# Mutating a helical minibinder against FliW

Target, flagellar assembly factor FliW from Microbacteriaceae (possibly a single domain): MTAPVRTPHAAVTFVTPPPGFAPHVRFALDDVLGADGLFALRAEDDPDIRLFVVDSTVYVPDYAPEVHTEDLDAIGAAEPDDVLVLVVATIDGGSPVVNLMAPVLVGRESGLASQVILDGDDWPLRARLGSLAS

Starting binder, 80 residues: MSRIEKLAEVLEEEIKELKAKGFAVDGESLINVIYAKKKLKKTGDKELYEEVYKPYLEAKKIYGSRFKKNYDEVDKLIKQ

In the starting model, binder helix 1 lies across a largely hydrophobic FliW surface that includes Leu38, Phe52, Tyr59 and Pro96. Helix 2 runs from the target's Pro19 and Phe21 to its Asn99 and Leu125. Binder loops approach target Asp48, and helix 4 meets the loop around target Gly20.

All structures here, and every gain, loss or tie, are computed estimates rather than measurements. Each variant is built on the current lead and compared with it.

## 1. Positions 14 and 32

Mutating glutamate 14 to phenylalanine and asparagine 32 to tyrosine is predicted to weaken binding. Phe14 gives up the salt bridge to target Arg6 and the packing against Pro4 and Phe52. Tyr32 trades a hydrogen bond with target Asn99 for one to the Val88 backbone. The aromatic rings may be poor replacements for these polar side chains. The starting design remains the current lead.

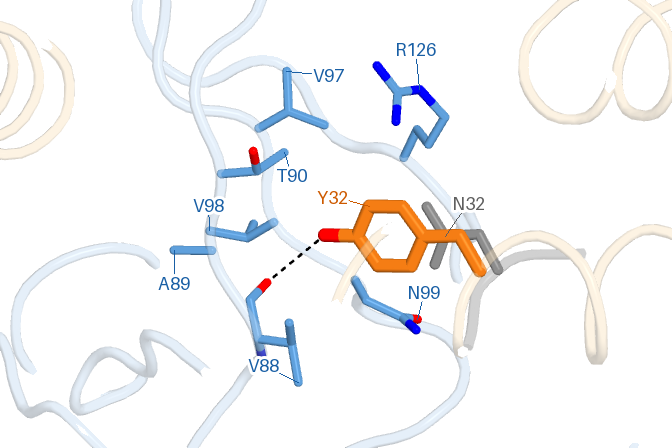
Asparagine 32 (old, gray) to tyrosine (new, orange), with target residues in blue, including Val88, Thr90 and Asn99. The close-ups each come from a single predicted structure, whose polar contacts are dashed; a bond that most other predictions lack is treated as absent in the text.

## 2. Positions 15 and 35

With isoleucine 15 to lysine and tyrosine 35 to histidine, predicted affinity is higher. Lys15 keeps target Ile91 but leaves Phe52 and Thr90. His35 stays against target Ile117 and Leu125, exchanges Met101 for Ala102, and gains a hydrogen bond to Asn99. Its smaller polar ring plausibly suits this mixed surface, though neither mutation is tested alone. Both are carried forward.

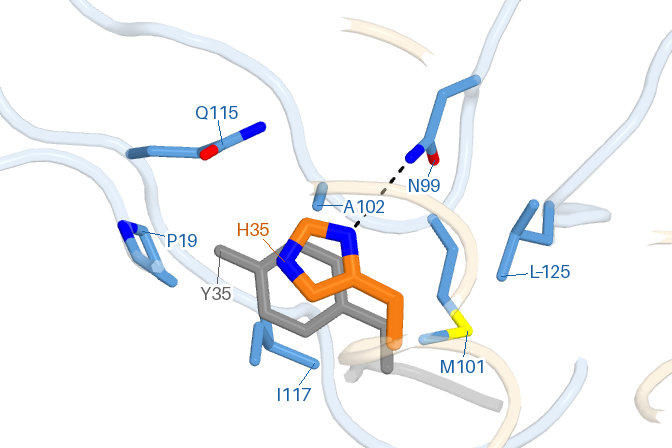
Tyrosine 35 to histidine, among target residues including Asn99, Ala102, Ile117 and Leu125.

## 3. Positions 23 and 39

The calculation favors phenylalanine 23 to isoleucine together with lysine 39 to arginine. Position 23 touches target Asp48 either way. Lys39 only grazed target Met101 and Asp121, whereas Arg39 rests on Met101 and hydrogen-bonds to the Trp123 backbone. Arginine's reach may contribute to the gain, and the pair joins the current lead.

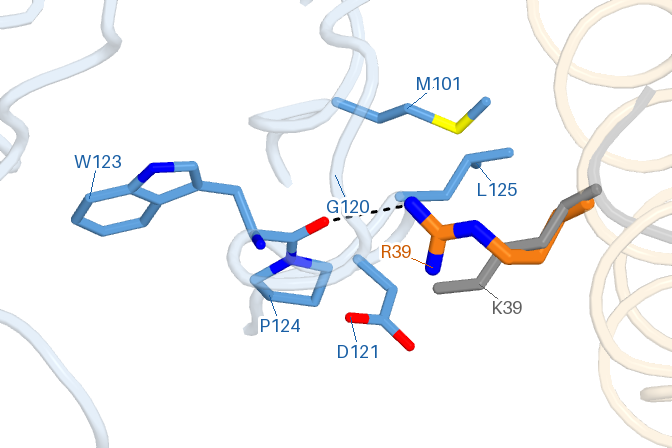
Lysine 39 to arginine, near target Met101, Asp121 and Trp123.

## 4. Positions 67 and 74

Phenylalanine 67 to isoleucine, with valine 74 to alanine, lowers predicted affinity. Phe67 lay against target Asp48 and Ile49, which the shorter, branched isoleucine scarcely reaches. Ala74 loses a faint contact with target Gly20, and binder Ala24 loses its backbone hydrogen bond to Asp48. This edge of the interface seems to loosen, and the variant is dropped.

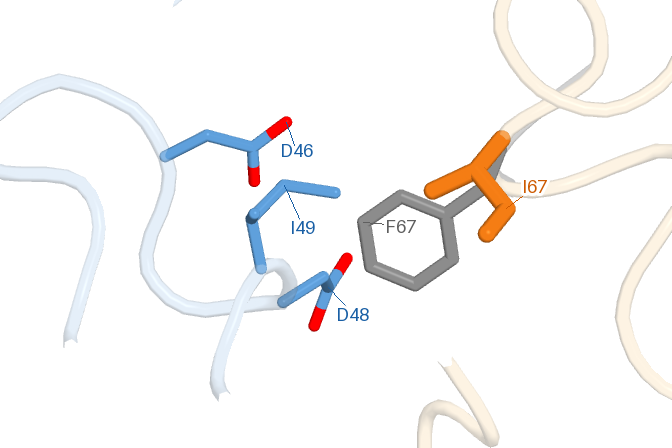
Phenylalanine 67 to isoleucine, beside target Asp46, Asp48 and Ile49.

## 5. Position 6

Lysine 6 to valine leaves predicted affinity about the same. The side chain's contact moves from target Gly34 to neighboring Ala35, apparently an even exchange. The current lead keeps lysine.

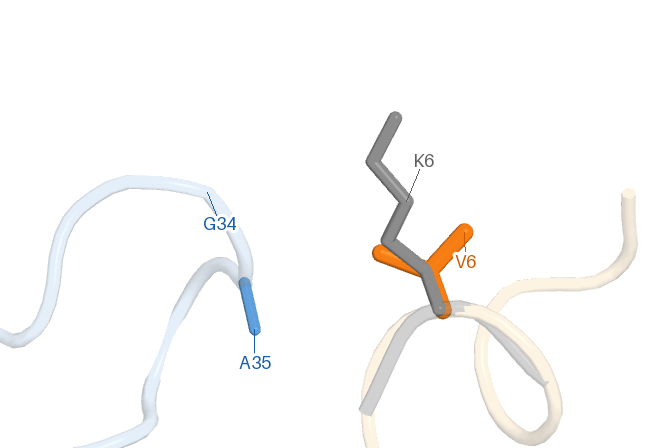
Lysine 6 to valine, next to target Gly34 and Ala35.

## 6. Position 67

On its own, phenylalanine 67 to methionine is predicted to strengthen binding. Met67 retains target Asp48 and lets go of Ile49. Binder Ala24 and Arg66 now pack against Asp48, while Ile23 withdraws. A long, flexible side chain may let its neighbors settle around this target loop. Methionine is retained.

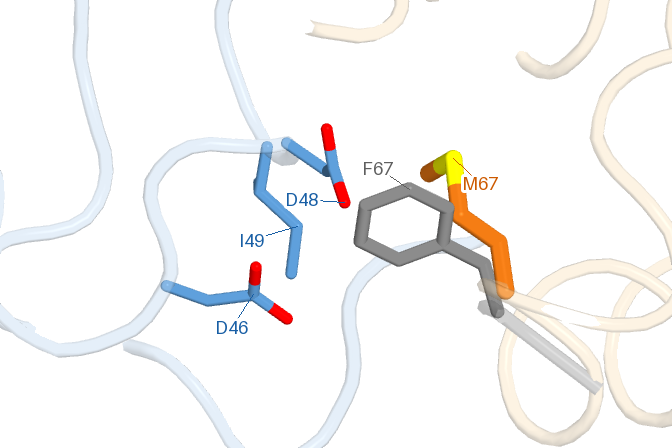
Phenylalanine 67 to methionine, beside target Asp46, Asp48 and Ile49.

## 7. Positions 30 and 70

Leucine 30 to isoleucine plus asparagine 70 to methionine is strongly disfavored by the calculation. Ile30 adds target Gly20 to the existing Phe21 contact. Met70 reaches target Phe21 and Ile49 but cannot reproduce asparagine's hydrogen bond to the Gly20 backbone. The added packing may not compensate for that bond, and neither mutation is kept.

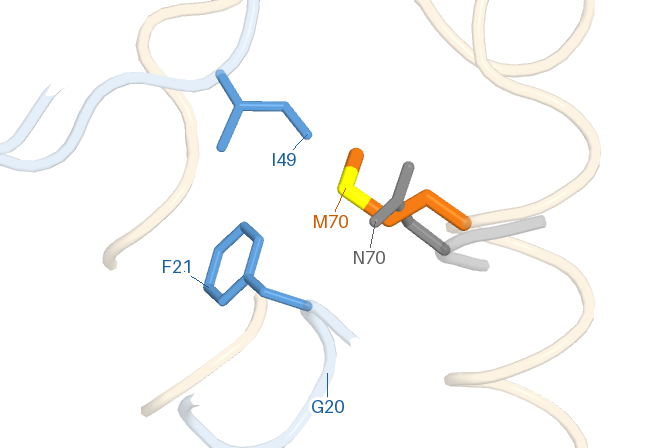
Asparagine 70 to methionine, with target Gly20, Phe21 and Ile49.

## 8. Positions 7 and 30

Predicted affinity is much lower after leucine 7 to phenylalanine and leucine 30 to phenylalanine. Both rings preserve the old contacts, with Phe7 adding target Leu129 and Phe30 adding Gly20. However, binder Val10 and Leu11 lose target Leu38, and Leu11 shifts toward Ala89, Thr90 and Ile91. The extra bulk may displace helix 1. Both leucines stay.

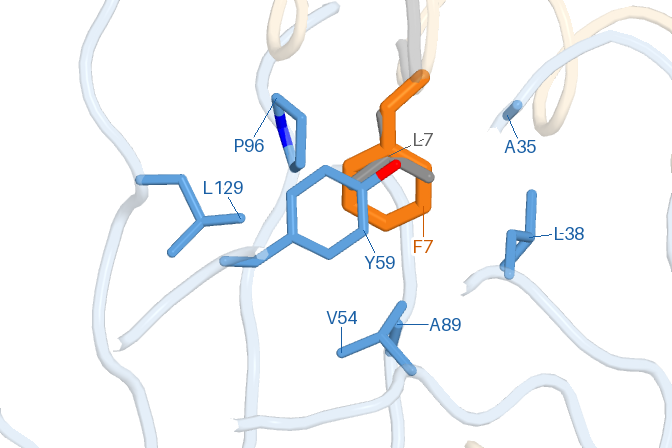
Leucine 7 to phenylalanine, among target residues including Leu38, Val54, Tyr59, Pro96 and Leu129.

## 9. Positions 39 and 73

Arginine 39 to alanine and glutamate 73 to asparagine are together predicted to weaken binding sharply. Ala39 loses target Asp121 and the Trp123 backbone hydrogen bond, and only brushes Met101. Asn73 loses glutamate's hydrogen bonds to the backbone of target Gly20 and Ala22. Both replacements look too short to reach their partners, and the current lead stands.

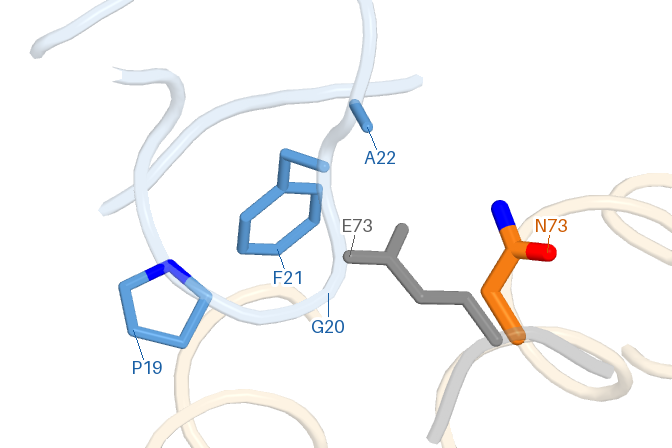
Glutamate 73 to asparagine, by the target loop from Pro19 to Ala22.

## 10. Positions 3 and 7

The calculation strongly disfavors arginine 3 to tryptophan combined with leucine 7 to valine. Arg3 hydrogen-bonded to the backbone of target Val58 and packed against Val58 and Tyr59; tryptophan merely skims Tyr59. Val7 keeps target Tyr59 and Pro96 but falls short of Leu38 and Val54, probably leaving that hydrophobic patch underfilled. The variant is set aside.

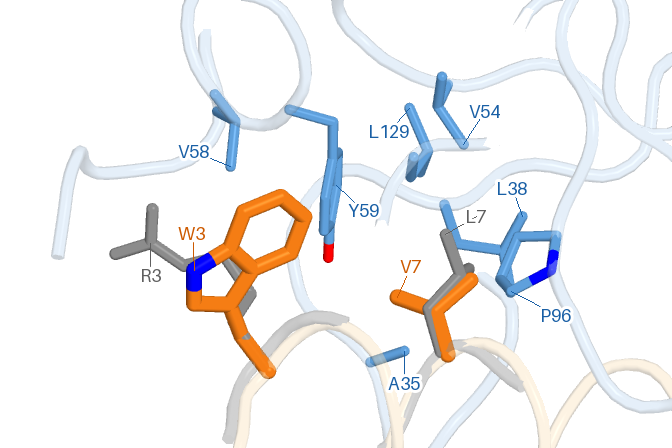
Leucine 7 to valine and arginine 3 to tryptophan, facing target residues including Leu38, Val54, Val58, Tyr59 and Pro96.

## 11. Positions 32 and 48

For asparagine 32 to lysine with leucine 48 to tyrosine, predicted affinity falls steeply. Lys32 touches target Leu125 as asparagine did, but Tyr48 loses leucine's contact with it. Farther away, binder Lys15 and Ala24 lose hydrogen bonds to target Thr90 and Asp48. The local changes seem small for such a drop, so a wider shift may contribute. Neither mutation is adopted.

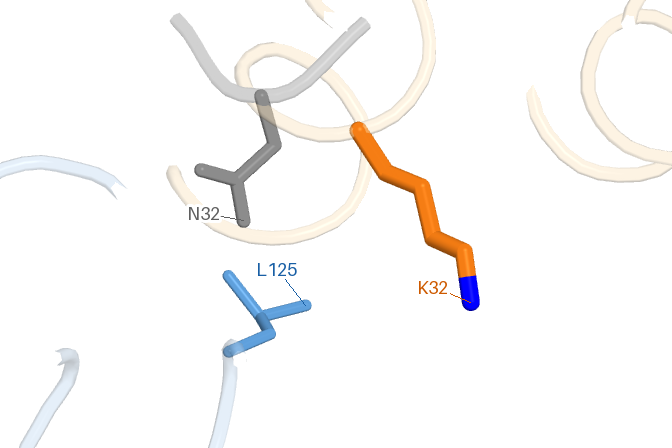
Asparagine 32 to lysine near target Leu125, with the old binder superimposed on the new pose.

## 12. Positions 34 and 67

Isoleucine 34 to leucine, alongside methionine 67 to serine, is predicted to weaken binding greatly. Position 34 still contacts target Pro19. Ser67 replaces packing against target Asp48 with a hydrogen bond, while binder Ala24, Glu28 and Asn70 lose hydrogen bonds to the target. Serine may be too small to support this region, though the leucine could also matter. The current lead is unchanged.

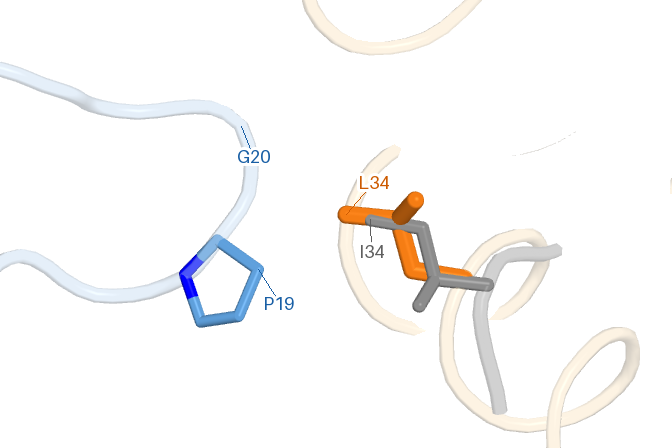
Isoleucine 34 to leucine, next to target Pro19 and Gly20.

## 13. Positions 17 and 73

Predicted affinity is lower with glutamate 17 to phenylalanine and glutamate 73 to leucine. Phe17 reaches target Ala3 and Pro4 from a position that had no stable contact. Leu73 still touches target Gly20 but cannot hydrogen-bond to the Gly20 and Ala22 backbone. As with asparagine at 73, losing those bonds is a plausible cost. Both glutamates remain.

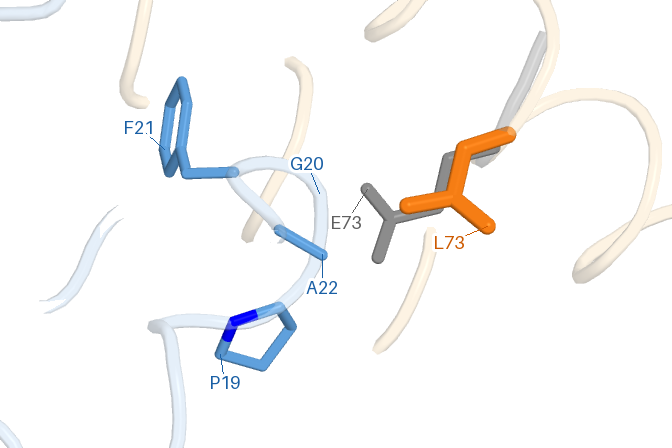
Glutamate 73 to leucine, by the target loop from Pro19 to Ala22.

## 14. Positions 28 and 48

Glutamate 28 to lysine, paired with leucine 48 to methionine, is heavily disfavored by the calculation. Lys28 stays against target Thr90 but loses the hydrogen bond to it. The charge reversal also puts a cation where the starting model had a salt bridge to target Arg126. Met48, like tyrosine earlier, loses target Leu125. Either mutation could be responsible, and both are discarded.

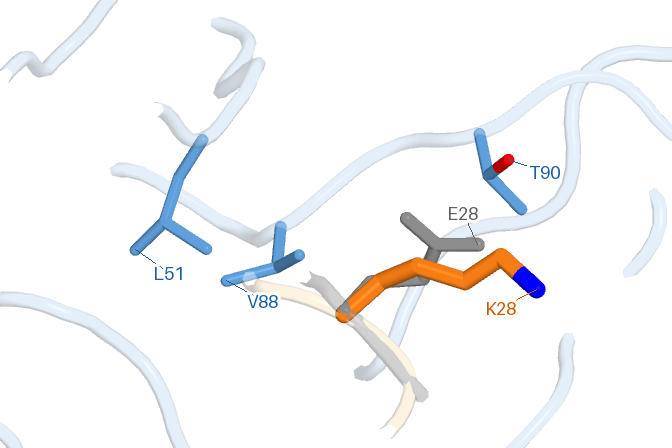
Glutamate 28 to lysine, with target Leu51, Val88 and Thr90.

## 15. Positions 24 and 53

Alanine 24 to proline with tyrosine 53 to leucine is predicted to strengthen binding. Pro24 still packs against target Asp48 but loses alanine's backbone hydrogen bond. Position 53 has no stable target contact before or after, while binder His35 picks up target Gln115. The contacts do not explain the gain well; proline may stiffen the loop. This variant becomes the current lead.

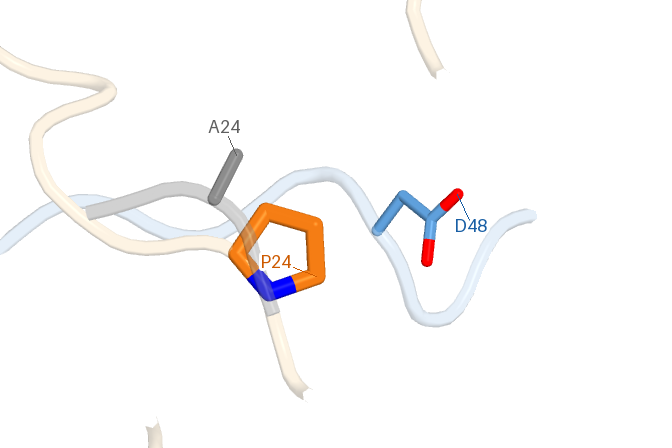
Alanine 24 to proline, beside target Asp48.

## 16. Position 28

The single mutation glutamate 28 to tyrosine gives lower predicted affinity. In the current lead, Glu28 hydrogen-bonds to the backbone of target Phe52 and packs against Phe52, Val88 and Thr90. Tyr28 exchanges Phe52 for Ala89 and makes no hydrogen bond to the target. Together with the lysine variant, this suggests that the site prefers a carboxylate, so glutamate stays.

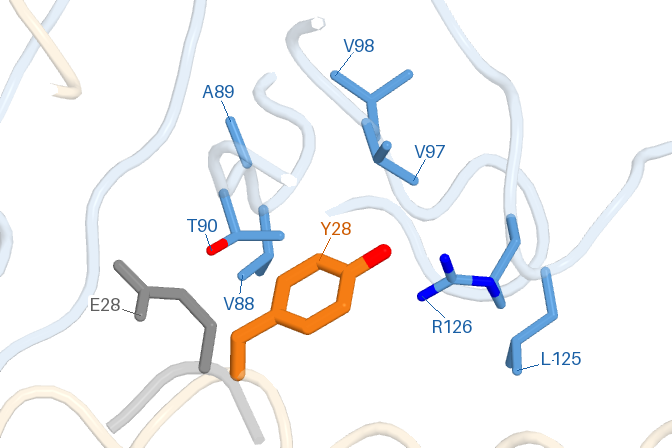
Glutamate 28 to tyrosine, among target residues including Val88, Ala89, Thr90 and Arg126.

## What FliW wants from a binder

The best design is variant 15, with a confidently modelled interface and much higher predicted affinity than the start. It carries Lys15, Ile23, Pro24, His35, Arg39, Leu53 and Met67.

Final sequence: MSRIEKLAEVLEEEKKELKAKGIPVDGESLINVIHAKKRLKKTGDKELYEEVLKPYLEAKKIYGSRMKKNYDEVDKLIKQ

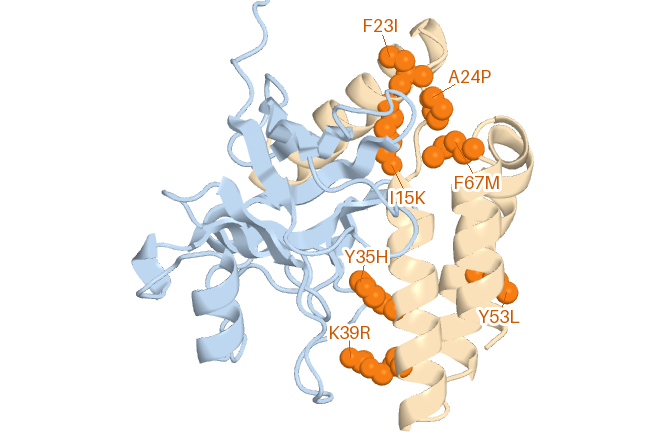
The final complex, with the target in pale blue, the binder in pale orange and side chains that differ from the start as orange spheres.

The predictions favor medium-sized aliphatic side chains on the hydrophobic patches: binder Leu7 against target Leu38, Val54, Tyr59 and Pro96, Leu30 against Phe21, and Leu48 against Leu125. Binder Leu11, never mutated, covers target Leu38 and Phe52. Around target Asp48, the calculation favors flexible Met67 and accommodates Pro24.

Elsewhere, the predictions favor polar side chains that reach a partner, often the target's backbone. Binder Arg3 hydrogen-bonds to target Val58, Glu28 to Phe52, Arg39 to Trp123, and Asn70 and Glu73 to Gly20. Binder Asn32 and His35 share target Asn99, and Arg39 also pairs with target Asp121.

The calculations argue against making these polar residues hydrophobic, shortening positions 39 or 73, resizing Leu7, or placing isoleucine or serine at 67. Most of this evidence comes from paired mutations, and only the preferences for methionine over phenylalanine at 67 and glutamate over tyrosine at 28 are isolated.